The starting design was an antibody Fv modelled against Streptococcus arsenate reductase, lying across a target strand and its neighbouring helices. All structures and binding outcomes here are predictions, with no affinity measurements behind them.

Target: MMYVFLGKNVAQNRELAQMLTQFQLEFELLTYDDIDETILNFCMAHTNDCFDLLTDRLQDYRSRSDISYSELCQLILSDVEKHIKFPLVIKDDVVYAGLTNAEARSLLLPKKVRFMLSRQYLSKSYHVMMARKKVS

Starting design: VH: EVQLVQSGAEVKKPGSSVKVSCKASGGSYRNRVTSWVRQAPGQGLEWMGAIYPSQGITNYAQKFQGRVTITADESTSTAYMELSSLRSEDTAVYYCARKELTESYLAYWGQGTLVTVSS VL: NFMLTQPHSVSESPGKTVTISCTRSSGSIGSKYVQWYQQRPGSAPTTVIYENSKRPSGVPDRFSGSIDSSSNSASLTISGLKTEDEADYYCQSNGNSNLDLVFGGGTKLTVL

Structure prediction before any mutation:
Amino acid sequence: MMYVFLGKNVAQNRELAQMLTQFQLEFELLTYDDIDETILNFCMAHTNDCFDLLTDRLQDYRSRSDISYSELCQLILSDVEKHIKFPLVIKDDVVYAGLTNAEARSLLLPKKVRFMLSRQYLSKSYHVMMARKKVS
Amino acid sequence: EVQLVQSGAEVKKPGSSVKVSCKASGGSYRNRVTSWVRQAPGQGLEWMGAIYPSQGITNYAQKFQGRVTITADESTSTAYMELSSLRSEDTAVYYCARKELTESYLAYWGQGTLVTVSS
Amino acid sequence: NFMLTQPHSVSESPGKTVTISCTRSSGSIGSKYVQWYQQRPGSAPTTVIYENSKRPSGVPDRFSGSIDSSSNSASLTISGLKTEDEADYYCQSNGNSNLDLVFGGGTKLTVL
């Protein structure tokens, strides 16, 4: 199952949905309005560097030592459409942020490369996120 | 707390078109999938198509491809279903339905619109 | 590209238990969530089961849902049947996406 969270770029969104439909992939279309704290926490737990999910608007926070995880999450949630890179795709517990249509064709279609990437990320679920909170 | 209110019953002649409206109140409309489902007298539910309003993304059941057009007007929170080249077998109650935020089921249904196609 | 097949009708006495089946023609029943809708005459459908076995608020716990991979089917079970349960019941799953719905043919439940 693939979950596709769409941003505001209507032309890109239509092309992506057409590609997924054309190749008869199983997916669910959602938007930035559907991203709550639960979905954000899942994405953060499945990403080695959470700033890979975030637009340039928040990259300066990478070097801040005075912001907590909870504070960063609330900041992201205050304007999800502007703070997260779209489209945001969750496929087999692998998170992809800000894919171009060319990258989507390469990464989301049934290809042999897919299984190599998913094994690496799945082994790091909760424990990486909790370890980062304790060590930092 | 979301309510879907549909336009009133219509009597149409074969070969004409019908456009049924579905107005959402009490919640945001633009970022939710709206489906159209019909039911002929004594028959089961038949899915016709769906729209994701703010994205303009539509999908139609193959049976209706070429005859059905589903649109939305975000400023009025209203979806429309237009069925052209009407036949007597298109006599049915037409429902709009919308998924809940978690979208596992059709949580909100309109009251239904009876469309009768007769000469 | 799959169908959901239901019996045309079922009947049972008040106080008894009835089970309505929903068999998927191709692919696994467990690959997609199954919903169940109740429709009384002259009314729009309402949800009684979602995500295979969950009940919306206000639906009595005598309504239950399950899936069975060996028969490739879903089941709606109604225990303690009441005359008010007399209705048509439809199962439903998504097709390829949430823009593509598949309904079962419907089952008329008669409470005798």

Binder residues carry H: (heavy) or L: (light), target residues have no prefix, and numbering is sequential along each chain.

CDR-L3 followed the strand, with L:Asn96 and L:Asn98 hydrogen-bonding to the backbones of Phe27 and Leu29, while nearby L:Lys32 formed a salt bridge with Glu26. In CDR-H2, H:Tyr52 covered Leu29 to Thr31, and H:Gln55 and H:Ile57 met the helix bearing Asn13, Arg14 and Ala17. H:Asn31 hydrogen-bonded to Asp33, and H:Leu101 rested against Asp34.

## Design 1: CDR-H2

Mutating H:tyrosine 52 to glutamate, H:glutamine 55 to tyrosine and H:isoleucine 57 to tyrosine was predicted to weaken binding. No reliable pose emerged. A charge beside Leu29 and Leu30, loss of the glutamine's hydrogen bond to Asn13, or crowding of the helix could each have contributed.

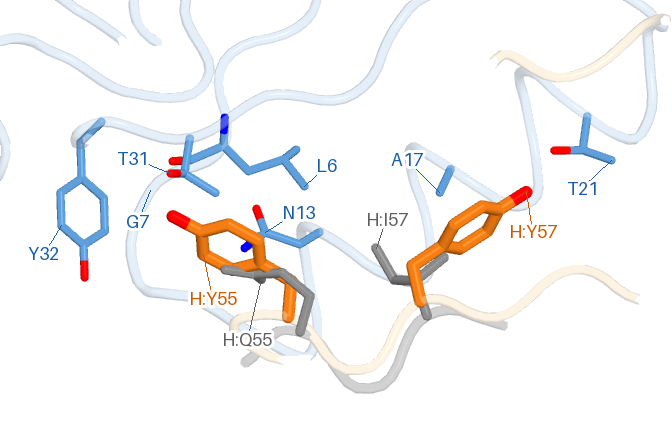
H:glutamine 55 and H:isoleucine 57 to tyrosine, overlaid on the earlier pose near Asn13 and Ala17, with old side chains gray, new ones orange and target residues blue. In every panel, a dashed line is a polar contact in that particular model; the discussion ignores those that don't recur across predictions.

## Design 2: CDR-L3

Weaker binding was also predicted for L:serine 97 to asparagine. The serine had lain against Phe27, but the mutant could not be placed confidently, leaving the cause unclear.

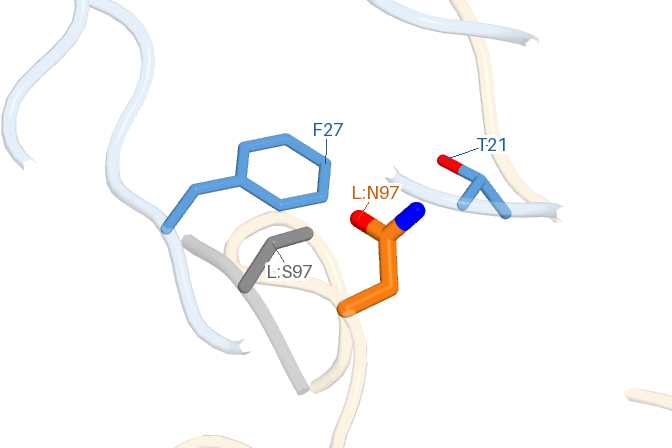
L:serine 97 to asparagine, overlaid on the earlier pose near Thr21 and Phe27.

## Design 3: CDR-H1, H2 and L3

Together, H:serine 28 to threonine, H:tyrosine 52 to phenylalanine, L:serine 97 to asparagine and L:aspartate 100 to isoleucine were predicted to strengthen binding greatly, and this became the current lead. Without the hydroxyl, H:Phe52 lost the hydrogen bond to the Thr31 backbone but still covered Leu29 to Thr31. L:Asn97 stayed against Phe27, and the other two positions made no lasting contact before or after. New hydrogen bonds joined H:Arg30 to Tyr32 and H:Asn31 to Thr31. No single mutation could be credited.

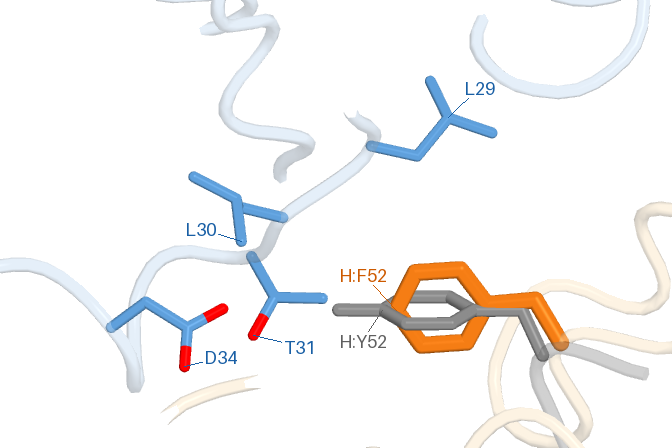
H:tyrosine 52 to phenylalanine beside Leu29, Leu30 and Thr31.

## Design 4: CDR-H3

Changing H:glutamate 103 to leucine was predicted to weaken binding. The glutamate had no stable partner, whereas leucine reached Leu30, and L:Asn98 added packing against Leu29. However, H:Arg30 lost its bond to Tyr32. Extra nonpolar contact was apparently not enough.

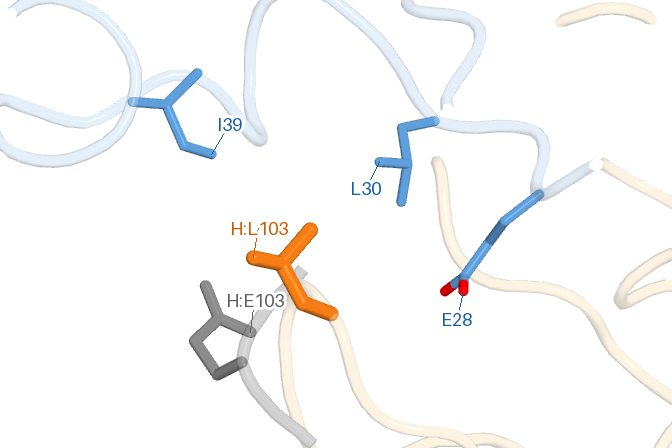
H:glutamate 103 to leucine near Glu28 and Leu30, with the old binder overlaid on the new pose.

## Design 5: CDR-H1

The mutation of H:arginine 30 to tyrosine left predicted binding about the same and was not kept. Tyrosine only grazed Asp33, and the hydrogen bonds from H:Arg30 to Tyr32 and H:Asn31 to Thr31 disappeared. A new salt bridge between H:Arg32 and Asp34 may have compensated.

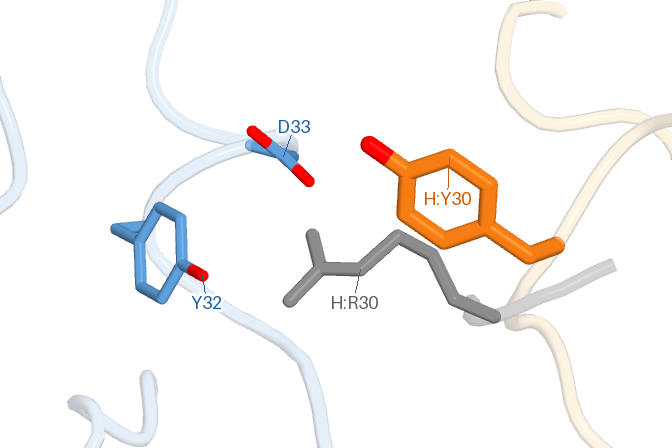
H:arginine 30 to tyrosine beside Tyr32 and Asp33.

## Design 6: CDR-L3

Reverting L:asparagine 97 to serine made little difference to predicted binding, so the current lead kept asparagine. Both small polar residues lay against Phe27, and H:Phe52 gained contact with Leu6. Asparagine therefore seemed unnecessary for the gain in design 3, and its cost in design 2 seemed to depend on context.

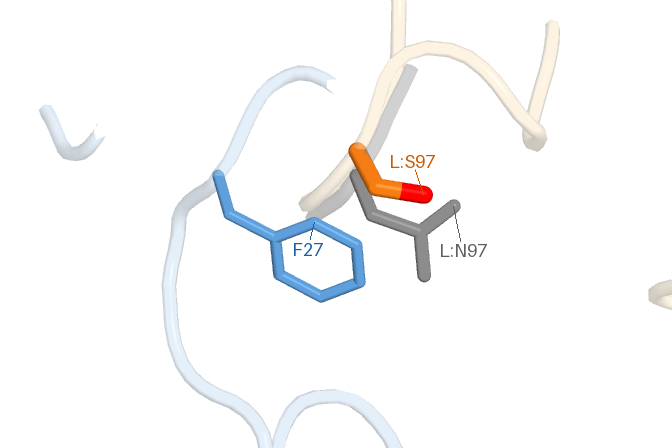
L:asparagine 97 to serine beside Phe27, with the old binder overlaid on the new pose.

## Design 7: CDR-H1

Changing H:tyrosine 29 to serine was predicted to strengthen binding and was carried forward. Neither residue held a target contact. H:Arg32 paired with Asp34 and L:Asn98 packed against Leu29, while the CDR-H1 hydrogen bonds to Tyr32 and Thr31 were lost. Similar shifts had brought no gain in design 5, so the contacts did not explain this result.

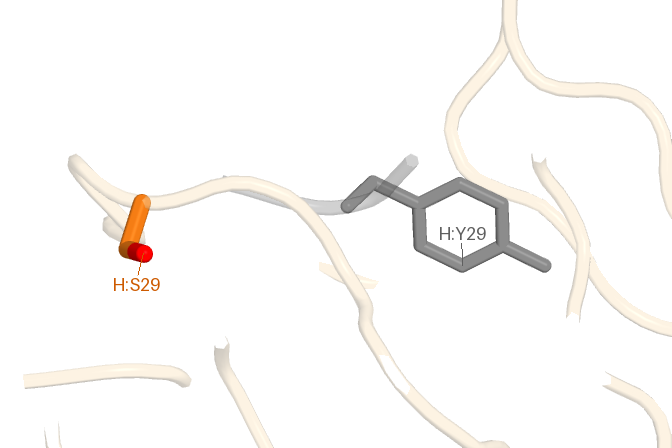
H:tyrosine 29 to serine, with the old binder overlaid on the new pose and no target residue close enough to draw.

## Design 8: CDR-L1 and L3

This design combined L:lysine 32 to glutamate, L:asparagine 96 to lysine, L:asparagine 97 to tryptophan and L:asparagine 98 to tryptophan. It was predicted to weaken binding severely and gave no dependable pose. Glutamate would probably repel Glu26, the lysine's former partner. The larger side chains may also have disrupted the loop's hydrogen bonds to the backbones of Gln24, Phe27 and Leu29.

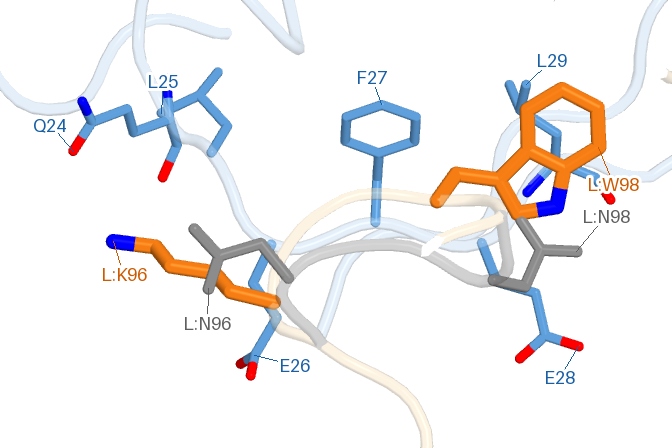
L:asparagine 98 to tryptophan and L:asparagine 96 to lysine, overlaid on the earlier pose along Gln24 to Leu29.

## Design 9: CDR-H2

Stronger binding was predicted for H:phenylalanine 52 to isoleucine, which entered the current lead. The ring had spanned Leu29 to Thr31, whereas isoleucine merely brushed Leu29. H:Arg30 and H:Asn31 regained their bonds to Tyr32 and Thr31, and H:Gln55 shifted its packing from Leu6 to Asn13. The links from H:Arg32 to Asp34 and H:Tyr105 to Glu28 were lost. In this background, the smaller residue may have let its neighbours settle better.

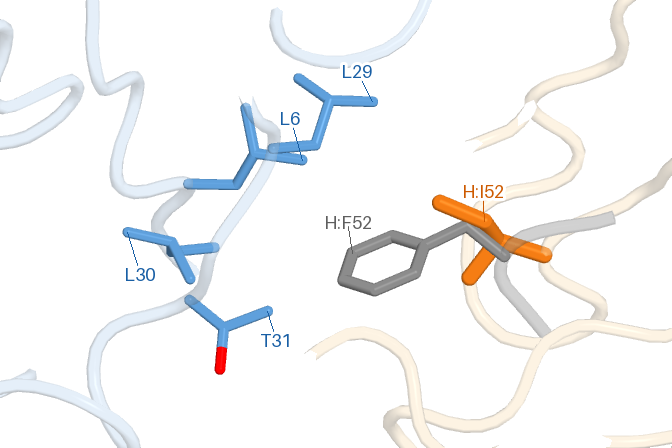
H:phenylalanine 52 to isoleucine near Leu6, Leu29, Leu30 and Thr31.

## Design 10: CDR-H3

With H:serine 104 to threonine, predicted binding was essentially unchanged, and the current lead stood. Neither residue engaged the target consistently, so the added methyl group presumably had little to touch.

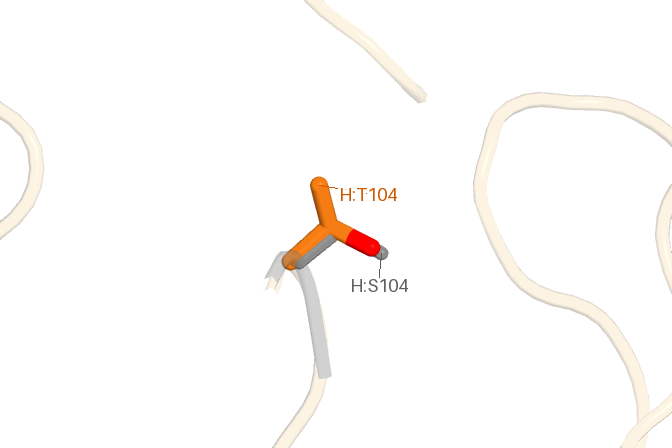
H:serine 104 to threonine, with no target residue close enough to draw.

## Design 11: CDR-H1, H2 and L1

Combining H:asparagine 31 to tyrosine, H:isoleucine 57 to glutamine and L:lysine 32 to alanine was predicted to weaken binding sharply. The original residues had supplied hydrogen bonds to Thr31 and Asp33, packing on the helix, and the Glu26 salt bridge, respectively. Losing any of these could have mattered, but the pose was too uncertain to show new contacts.

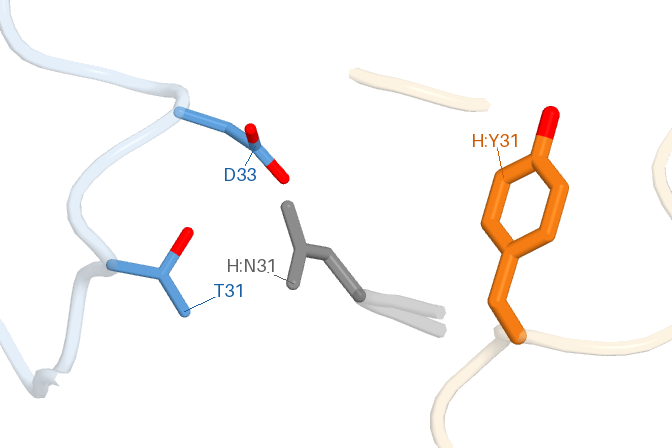
H:asparagine 31 to tyrosine, overlaid on the earlier pose near Thr31 and Asp33.

## Design 12: CDR-H2 and L3

Mutating H:glutamine 55 to phenylalanine, H:isoleucine 57 to glutamine and L:asparagine 98 to tyrosine greatly weakened predicted binding, again without a trustworthy pose. Phenylalanine could not replace the side-chain hydrogen bond to Asn13, glutamine probably suited the surface around Ala17 less well, and tyrosine may have fitted poorly against Glu28 and Leu29.

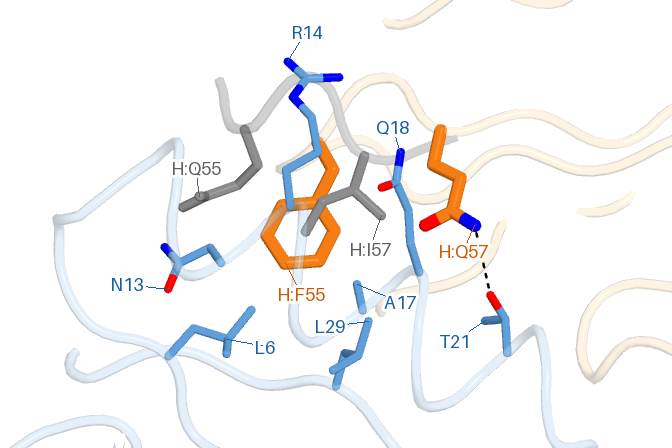
H:glutamine 55 to phenylalanine and H:isoleucine 57 to glutamine near Asn13, Arg14 and Ala17.

## Design 13: CDR-H1, H3 and L3

The set of H:arginine 30 to lysine, H:arginine 32 to asparagine, H:glutamate 100 to glycine and L:asparagine 96 to isoleucine was predicted to weaken binding. Despite its charge, H:Lys30 kept neither the Tyr32 contacts nor the arginine's salt bridge to Asp33. The other two heavy-chain positions still lacked stable partners. L:Ile96 retained the backbone bond to Phe27 and added packing along Gln24 to Glu26. However, H:Leu101 lost Leu29 and Leu30, and H:Thr102 lost Leu30, perhaps because glycine loosened CDR-H3.

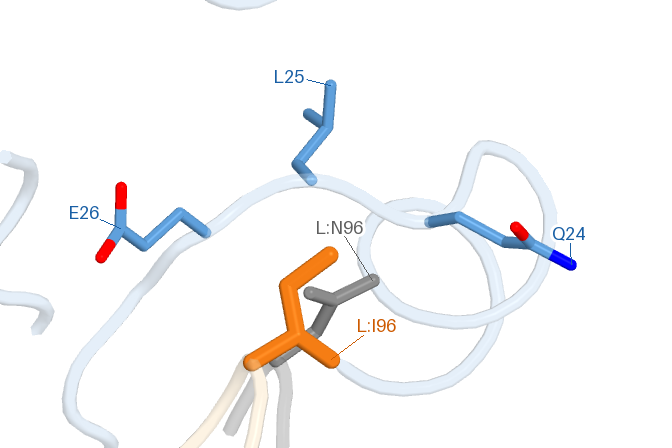
L:asparagine 96 to isoleucine beside Gln24, Leu25 and Glu26.

## Design 14: CDR-H1 and H2

Together, H:arginine 32 to asparagine, H:isoleucine 52 to phenylalanine and H:proline 53 to asparagine were predicted to strengthen binding and were kept. Phenylalanine rested on Thr31, replacing isoleucine's faint contact with Leu29, while the other two positions had no persistent contact before or after. H:Arg30 lost its bond to Tyr32, and H:Asn31 let go of Thr31. These contacts did not explain the gain. Given design 9, the preference at H:52 may depend on its neighbours, or the other mutations may have outweighed a cost.

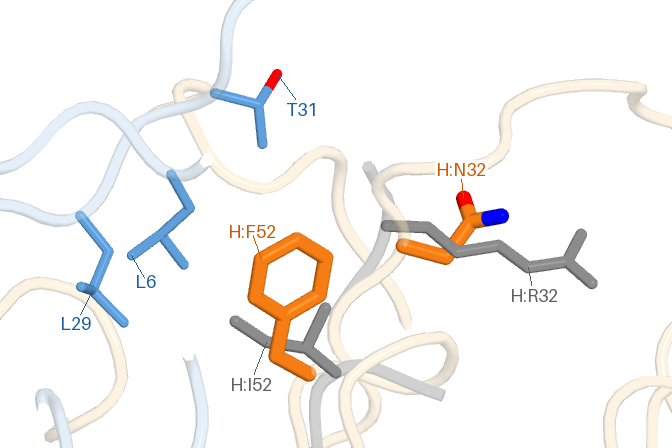
H:isoleucine 52 to phenylalanine and H:arginine 32 to asparagine, with Leu6, Leu29 and Thr31.

## The resulting design

Design 14 was the best overall and was predicted to bind far more strongly than the starting design.

Final design: VH: EVQLVQSGAEVKKPGSSVKVSCKASGGTSRNNVTSWVRQAPGQGLEWMGAIFNSQGITNYAQKFQGRVTITADESTSTAYMELSSLRSEDTAVYYCARKELTESYLAYWGQGTLVTVSS VL: NFMLTQPHSVSESPGKTVTISCTRSSGSIGSKYVQWYQQRPGSAPTTVIYENSKRPSGVPDRFSGSIDSSSNSASLTISGLKTEDEADYYCQSNGNNNLILVFGGGTKLTVL

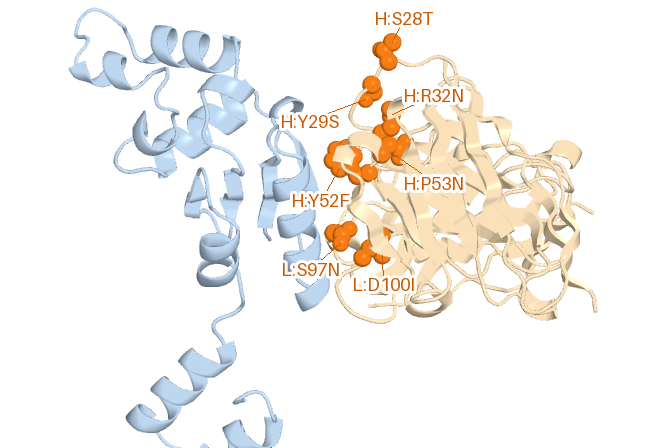
The final complex, with the target pale blue, the binder pale orange and side chains that differ from the start as orange spheres.

The predictions favored a binder that follows the target from Glu26 to Leu29, with positive L:Lys32 facing Glu26, compact polar residues at L:96 to L:98 preserving bonds to the target backbone, and nonpolar L:Leu99 on Leu29. On the helix, the best designs kept the amide of H:Gln55 at Asn13 and aliphatic H:Ile57 at Ala17. H:Arg30 and H:Asn31 offered charge and hydrogen bonding to Asp33, while H:Leu101 and H:Thr102 covered the Leu29 and Leu30 patch. H:52 did well as phenylalanine or isoleucine, and serine was favored over tyrosine at H:29, outside the contact surface.

The predictions disfavored leucine at H:103 and combinations that put aromatics at the hydrogen-bonding positions H:31, H:55 or L:98, replaced H:Ile57, or removed the charge of L:Lys32. Because those mutations came in groups, their individual costs remained uncertain.